# Designing a nanobody against FliW

The target is the flagellar assembly protein FliW from Microbacterium, possibly a single domain of it.

Target sequence: MTLPTASAPREERTESVSVRFVVPMPGLAPYTEFTLVSIGGAEGLYALRAVDADVRLFLVDAAVAAPGCRPSLPDVVRQDLGAADGEPLQTFVVANPAEDGVHVNLRAPVVMHARTGLATQVILDDQALPLRMRLEGTGGR

Starting nanobody, numbered sequentially: QVQLQESGGGLVQAGGSLRLSCAASGNTSGIDFWGWYRQAPGKEREFVAAILFGIFTRYADSVKGRFTISRDNAKNTVYLQMNSLKPEDTAVYYCASEPGEYWGQGTQVTVSS

In silico complex, binder last:
């Protein structure tokens, strides 16, 4: 067996994952089929693109957007995603532009079954969670 | 269809500065994401910096405090200001827009000790 030569430049690729929403996100009917594109190394930043439509959102990993904020998900979320207890879920928030920066709604996370890509957007009841939280740009201290 | 062209690379001594530019042409309306990536010989391409919606920025830990990404919306141009350059910053630098869709050809940055 001959090992491949490492002299050729690597092709520039962005990793992507298929995502299917159990029901369309609010305001995005009828779209349920998306591709989640990792912006490699861009700390928790993703693009979510509809498969056959010109619809695109940007998502931020919720733990990156709000470190230390870990809202409880309703039990029905795991049921809707077919996720057994202990199976990993990944949680995102939608990045929305405004004049003063980029904001997220922590009461409306997108939750994805990490293994299958099945997803849902959940509206949380926790009144302590902000509806409009400004993301910090570069931190670094 | 979007075409990206990097410029501003070159040879510079350690501790020096360079400013890279990425000019976009074609149908640039609706581009919200811009990024800089780099690839050193024999290494995988790595993320350097990104700007989303012209205002929200992210940086790789290795460049925080030394590099600054910015965008000139009027000129469809994104910049990477690189200060306090180190030999480890030597690489081909690539501009990207709309993750996974548009990439430039790259510009060489060489930092001598």
């Amino acid at each position: 067996m001959t090992l491949p030569t490492a002299s050729a430049p690597r092709e520039e690729r962005t990793e992507s994952v298929s995502v299917r929403f159990v029901v369309p996100m609010p305001g995005l009917a009828p779209y349920t089929e998306f591709t989640l594109v990792s912006i490699g190394g861009a700390e928790g930043l993703y693009a979510l693109r509809a498969v056959d439509a010109d619809v695109r959102l940007f998502l931020v990993d919720a733990a990156v957007a709000a470190p230390g904020c870990r809202p409880s998900l309703p039990d029905v979320v795991r049921q809707d995603l077919g996720a057994a207890d202990g199976e990993p879920l990944q949680t995102f928030v939608v990045a929305n532009p405004a004049e003063d920066g980029v904001h997220v709604n922590l009461r409306a996370p997108v939750v994805m079954h990490a293994r299958t890509g099945l997803a849902t957007q959940v509206i949380l009841d926790d009144q302590a969670l902000p509806l409009r939280m400004r993301l910090e740009g570069t931190g670094g201290r | 269809q979007v075409q990206l062209q990097e410029s501003g690379g070159g040879l510079v001594q350690a501790g020096g500065s360079l400013r890279l530019s990425c000019a976009a042409s074609g149908n640039t309306s609706g581009i919200d994401f811009w990024g800089w990536y780099r690839q050193a010989p024999g290494k995988e391409r790595e993320f350097v910096a990104a700007i989303l919606f012209g205002i929200f920025t992210r940086y790789a830990d290795s460049v925080k405090g030394r590099f600054t990404i910015s965008r000139d919306n009027a000129k469809n141009t994104v910049y990477l200001q690189m200060n306090s350059l180190k030999p480890e910053d030597t690489a081909v630098y690539y501009c990207a827009s709309e993750p996974g869709e548009y990439w430039g050809q790259g510009t060489q940055v060489t930092v001598s000790s």

The structures and effects described here come from a structural model, so they are plausible predictions that no experiment has verified.

## CDR3 and the contacts around target F58

Problem: Binder G100, in CDR3, has no steady contact with the target. What does G100Y do?

Solution: Predicted binding is unchanged, and the starting design remains the parent sequence. The tyrosine lies against target T14, V37 and I39 and hydrogen-bonds to the backbone of G40. There is apparently room for a ring here, but added contacts do not guarantee a gain.

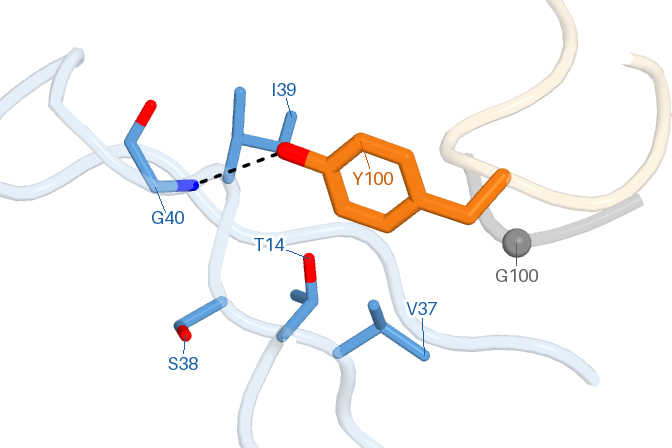
G100Y beside target T14, V37, I39 and G40, with the old side chain gray, the new one orange and the target's residues blue. Throughout, dashed lines are the polar contacts of just the one model drawn; the text counts only contacts that most of the models share.

Problem: Binder R58, in CDR2, hydrogen-bonds to the backbone of target E136. In CDR3, E98 forms a salt bridge with target R56, P99 rests on target I39 and F58, and both make backbone hydrogen bonds with target R49. How does R58S+E98S+P99S fare?

Solution: Predicted binding is much weaker, and the step is discarded. The model finds no reliable placement for the nanobody. Serine can supply neither the charge of E98 nor the nonpolar ring of P99, though the loss cannot be assigned to one replacement.

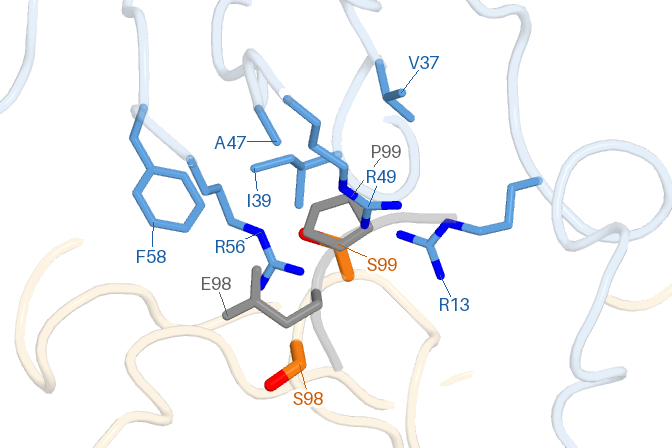
E98S and P99S near target I39, R49, R56 and F58.

Problem: Binder L52, in CDR2, sits against target L45 and F58. What follows from L52M?

Solution: Predicted binding is greatly reduced, so leucine stays. No dependable complex emerges. Methionine is also hydrophobic, but its longer, unbranched chain may suit this spot less well.

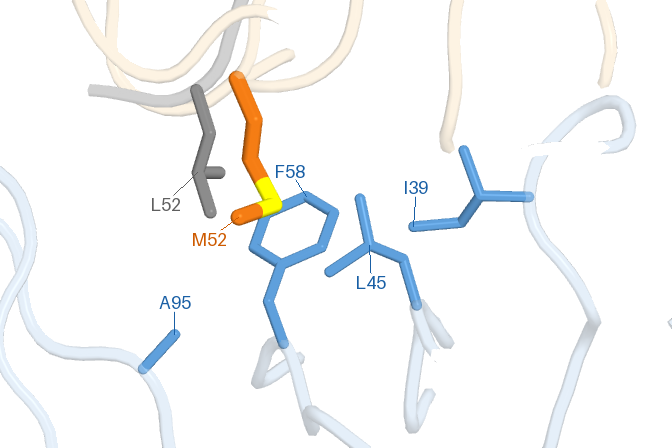
L52M near target I39, L45, F58 and A95.

Problem: Binder F33, in CDR1, shares target I39 and F58 with binder P99, while G100 has no regular partner. What is the effect of F33W+P99A+G100F?

Solution: The parent sequence is kept because predicted binding is weaker. The nanobody shifts: W33 still reaches target I39 and F58, A99 touches only V37, and F100 meets T14, V37 and I39. A larger ring at 33 and a smaller side chain at 99 may upset their shared fit, but neither is tested alone.

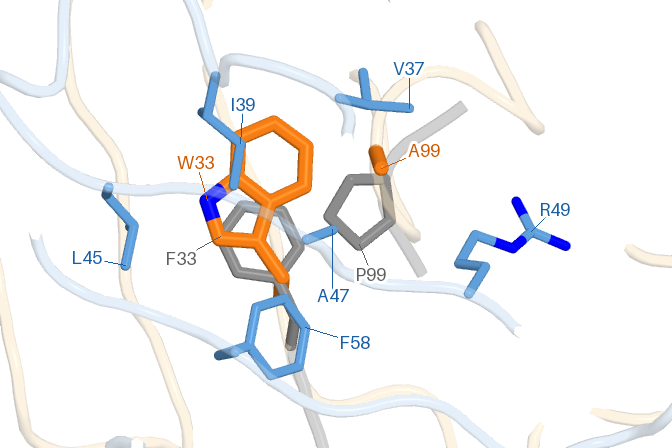
P99A and F33W near target V37, I39, R49 and F58.

## CDR2 and the neighboring CDR1

Problem: Binder I55, in CDR2, leans on target G101 and V102. What happens with I55T?

Solution: Predicted binding is improved, and this design becomes the parent sequence. Threonine only grazes the same two residues, so the contacts do not explain the gain. A smaller, polar side chain may be more comfortable at this edge.

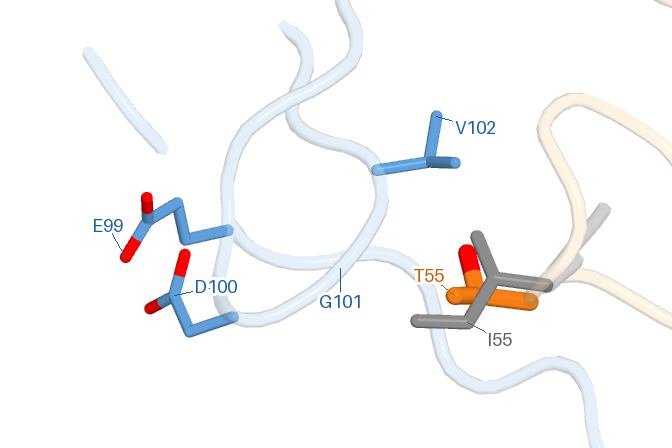
I55T near target E99, D100, G101 and V102.

Problem: Binder F33 now touches target I39, L45 and F58, and L52 touches the last two. Binder F53, in CDR2, covers target F58, A95, P97 and V102. How does F33Y+L52M+F53T compare?

Solution: Predicted binding is far weaker, and none of these replacements is kept. The nanobody moves, with Y33 hydrogen-bonding to the backbone of target I39, M52 extending to P97 and V102, and T53 lying against A98 and E99. Losing the ring at 53 probably hurts, although L52M is damaging even alone.

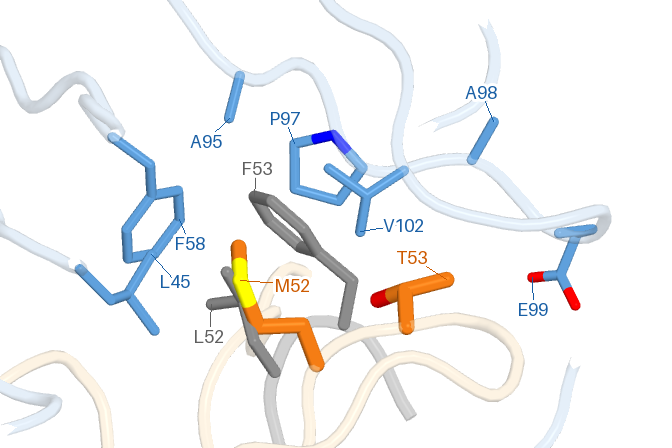
F53T and L52M near target L45, F58, A95, P97 and V102.

Problem: Binder D32, in CDR1, touches target F58 and forms a salt bridge with target R56. Binder E101, in CDR3, pairs with target R49, and F53 covers its nonpolar patch. What does D32Y+F53R+E101Y do?

Solution: The step sharply reduces predicted binding and is dropped. The model cannot settle on a binding position. Removing two acids that face arginines while putting a charge on a nonpolar patch offers several possible causes.

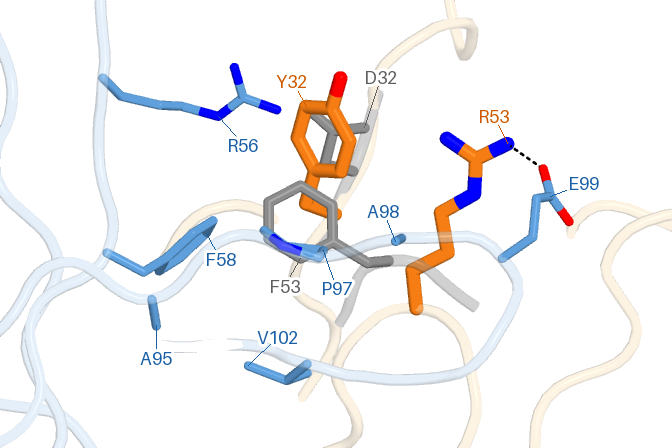
F53R and D32Y near target R56, F58, P97 and V102.

Problem: In the current parent sequence, binder R58 only brushes target E43, V64, E136 and G137. What comes of R58Y?

Solution: Predicted binding is stronger, so Y58 joins T55 in the parent sequence. The ring settles on target A42 and L45, while binder F47 gives up its contact with A42. Tyrosine probably covers this nonpolar surface better than a flexible, charged arginine can.

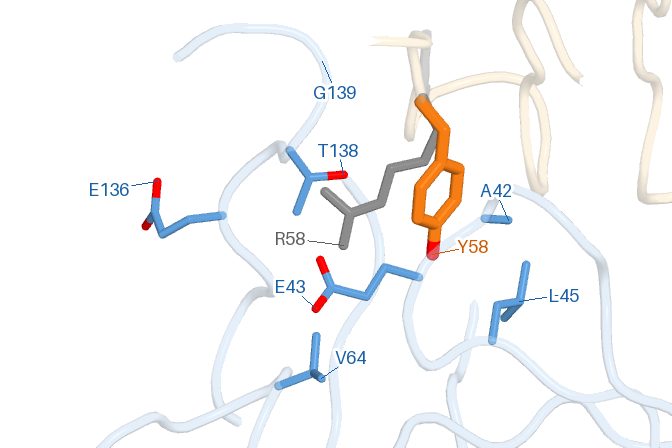
R58Y near target A42, E43, L45 and E136.

Problem: Binder D32 lies against target R56 and pairs with its charge. What does D32Y do by itself?

Solution: Predicted binding is greatly reduced, and aspartate is retained. The tyrosine touches target F58, but the salt bridge to R56 is gone, as is the one between binder E101 and target R49. A ring seems a poor substitute for the negative charge at 32.

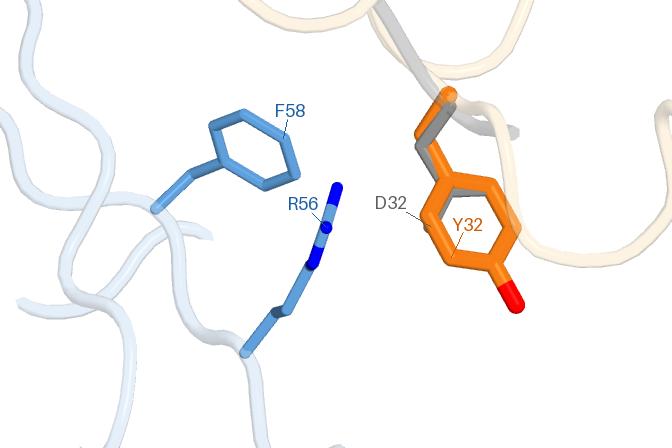
D32Y beside target R56 and F58.

## The target's C-terminal loop and the adjoining nonpolar patch

Problem: In CDR2, binder F56 contacts target V102, L135, E136 and G137, and Y59 rests on target G139. Binder G100 scarcely reaches target E11. How does F56L+Y59L+G100Y fare?

Solution: Predicted binding is improved, and all three replacements enter the parent sequence. L56 keeps target V102, L135 and E136, L59 keeps G139, and Y100 hydrogen-bonds to the backbone of G40. Binder T57 and L59 both gain backbone hydrogen bonds with target T138, while binder E101 loses its salt bridge.

Smaller side chains may let CDR2 lie closer along the target's C-terminal loop. G100Y alone made no difference earlier, but the individual contributions here are unknown.

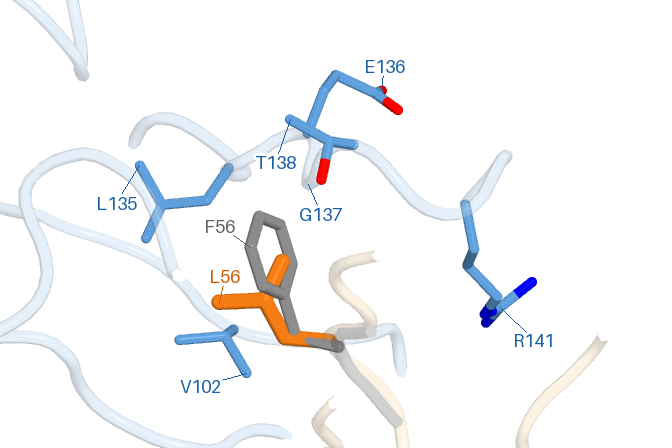
F56L near target V102, L135, E136 and G137.

Problem: Binder F53 still spans target F58, A95, P97 and V102. What is the effect of F53I?

Solution: With predicted binding far weaker, phenylalanine stays. The model gives no trustworthy arrangement of the two proteins. Isoleucine is nonpolar too, which suggests that the patch needs a broad, flat ring, in keeping with the steps involving threonine and arginine.

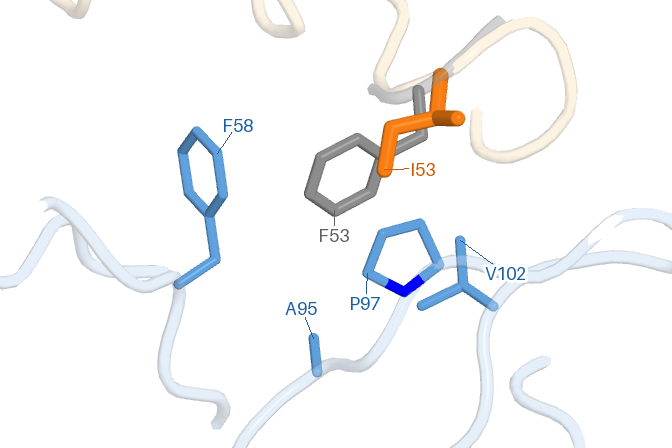
F53I near target F58, A95, P97 and V102.

Problem: Binder L59 touches target G139 and makes a backbone hydrogen bond with T138. What does L59V do?

Solution: Predicted binding is essentially unchanged, and the parent sequence keeps leucine. Valine preserves both interactions, and binder K64 adds a hydrogen bond to the backbone of target T138. The position likely depends more on its backbone than on the exact shape of its side chain.

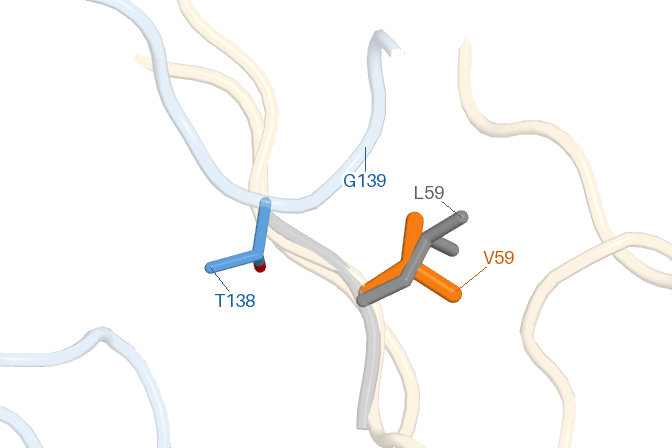
L59V beside target T138 and G139.

Problem: Binder L52 remains against target L45 and F58. How does L52M fare in the present parent sequence?

Solution: Predicted binding is again much weaker, so the replacement is rejected. Methionine touches the same two residues, and the contacts alone do not account for the loss. Leucine's branched, less flexible shape may fit them more snugly.

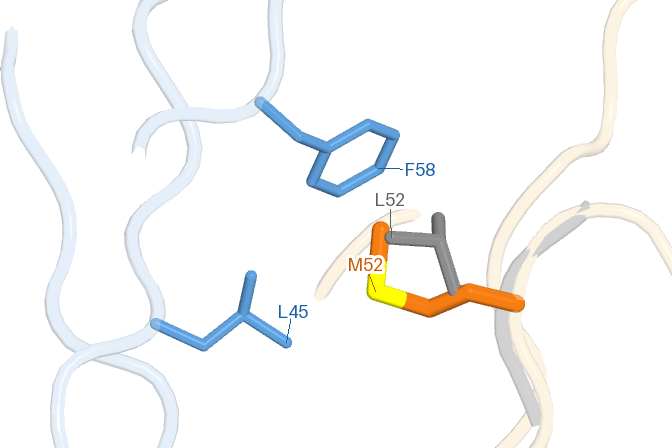
L52M beside target L45 and F58.

## The target's surface from V37 to A47

Problem: Binder Y58 lies on target A42 and L45. What follows from Y58D?

Solution: Predicted binding is greatly reduced, and tyrosine stays. Aspartate hydrogen-bonds to the backbone of target G41, but it leaves the nonpolar pair and sits close to the negative E43. Lost packing and charge repulsion probably both contribute.

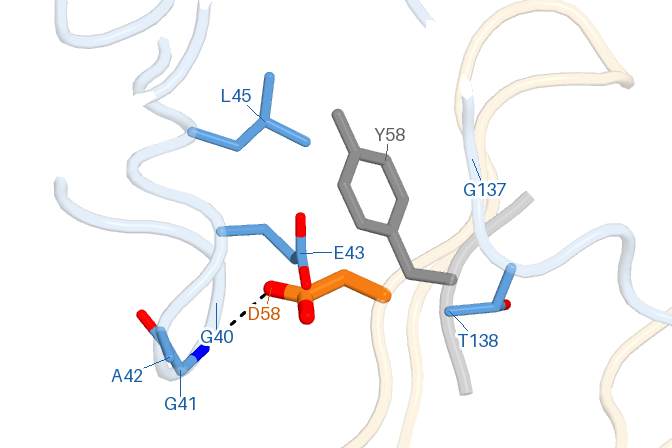
Y58D near target G41, A42, E43 and L45.

Problem: With binder Y58 still on target A42 and L45, what does the reversion Y58R do?

Solution: Predicted binding is weaker, though the drop is smaller than with aspartate, and the parent sequence stands. Arginine touches target A42 and hydrogen-bonds to the backbone of E43, but misses L45. Binder T57 also loses its backbone hydrogen bond with target T138. Arginine avoids the repulsion, yet apparently cannot replace the ring's packing.

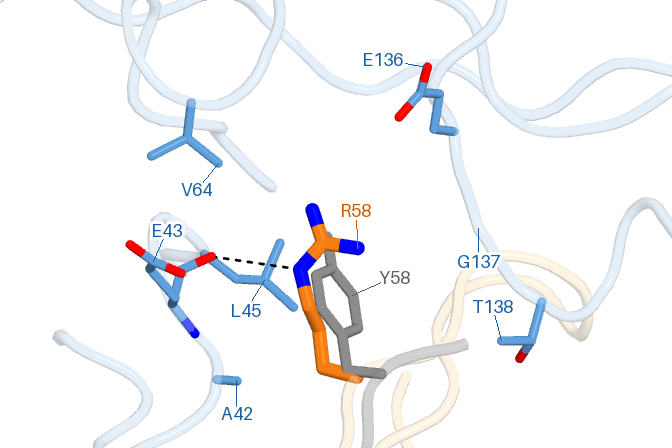
Y58R near target A42, E43, L45 and T138.

Problem: Binder P99 now contacts target I39 and A47. What happens with P99V?

Solution: Predicted binding is about the same, so proline remains. Valine keeps both contacts and adds target V37 and F58, and binder E101 regains its salt bridge with target R49. A compact nonpolar side chain of about this size seems sufficient.

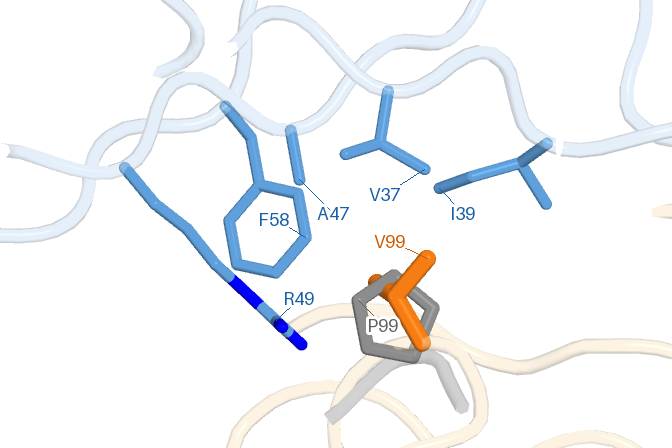
P99V near target V37, I39, A47 and F58.

## The whole interface

The best design carries I55T+F56L+R58Y+Y59L+G100Y. Its predicted binding is much stronger than that of the starting nanobody, and its interface is modelled with confidence.

Final sequence: QVQLQESGGGLVQAGGSLRLSCAASGNTSGIDFWGWYRQAPGKEREFVAAILFGTLTYLADSVKGRFTISRDNAKNTVYLQMNSLKPEDTAVYYCASEPYEYWGQGTQVTVSS

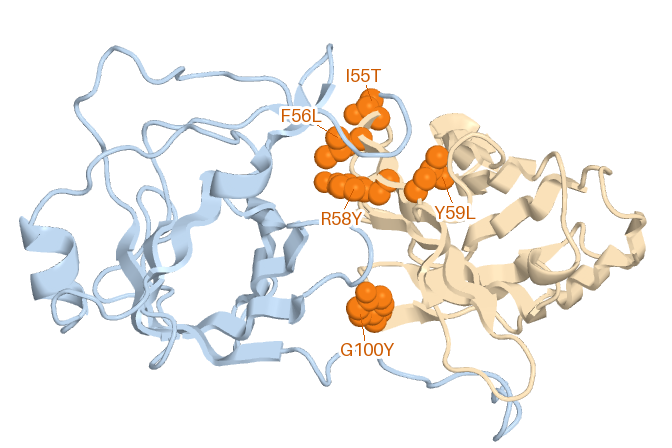
The final complex, with the target pale blue, the binder pale orange and the side chains that differ from the start as orange spheres.

The predictions favor a nonpolar center, with binder F33, L52 and F53 gathered around target F58 and Y58 covering target A42 and L45. Shape matters, with leucine preferred at binder position 52 and aromatic rings at 53 and 58. Beside this center, binder D32 and E98 both pair with target R56. The evidence is firmer for D32, since E98 is never replaced alone.

At the edges, the model favors threonine over isoleucine at binder position 55, and backbone hydrogen bonds from 57 and 59 to target T138. Leucine at 56 and tyrosine at 100 are supported only as part of a combination. Valine is tolerated at 59 and 99, and the salt bridge from binder E101 appears dispensable.

The predictions argue against methionine at binder position 52, removing the ring at 53, trading the acid at 32 for a ring, and putting a charge at 58, especially a negative one beside target E43.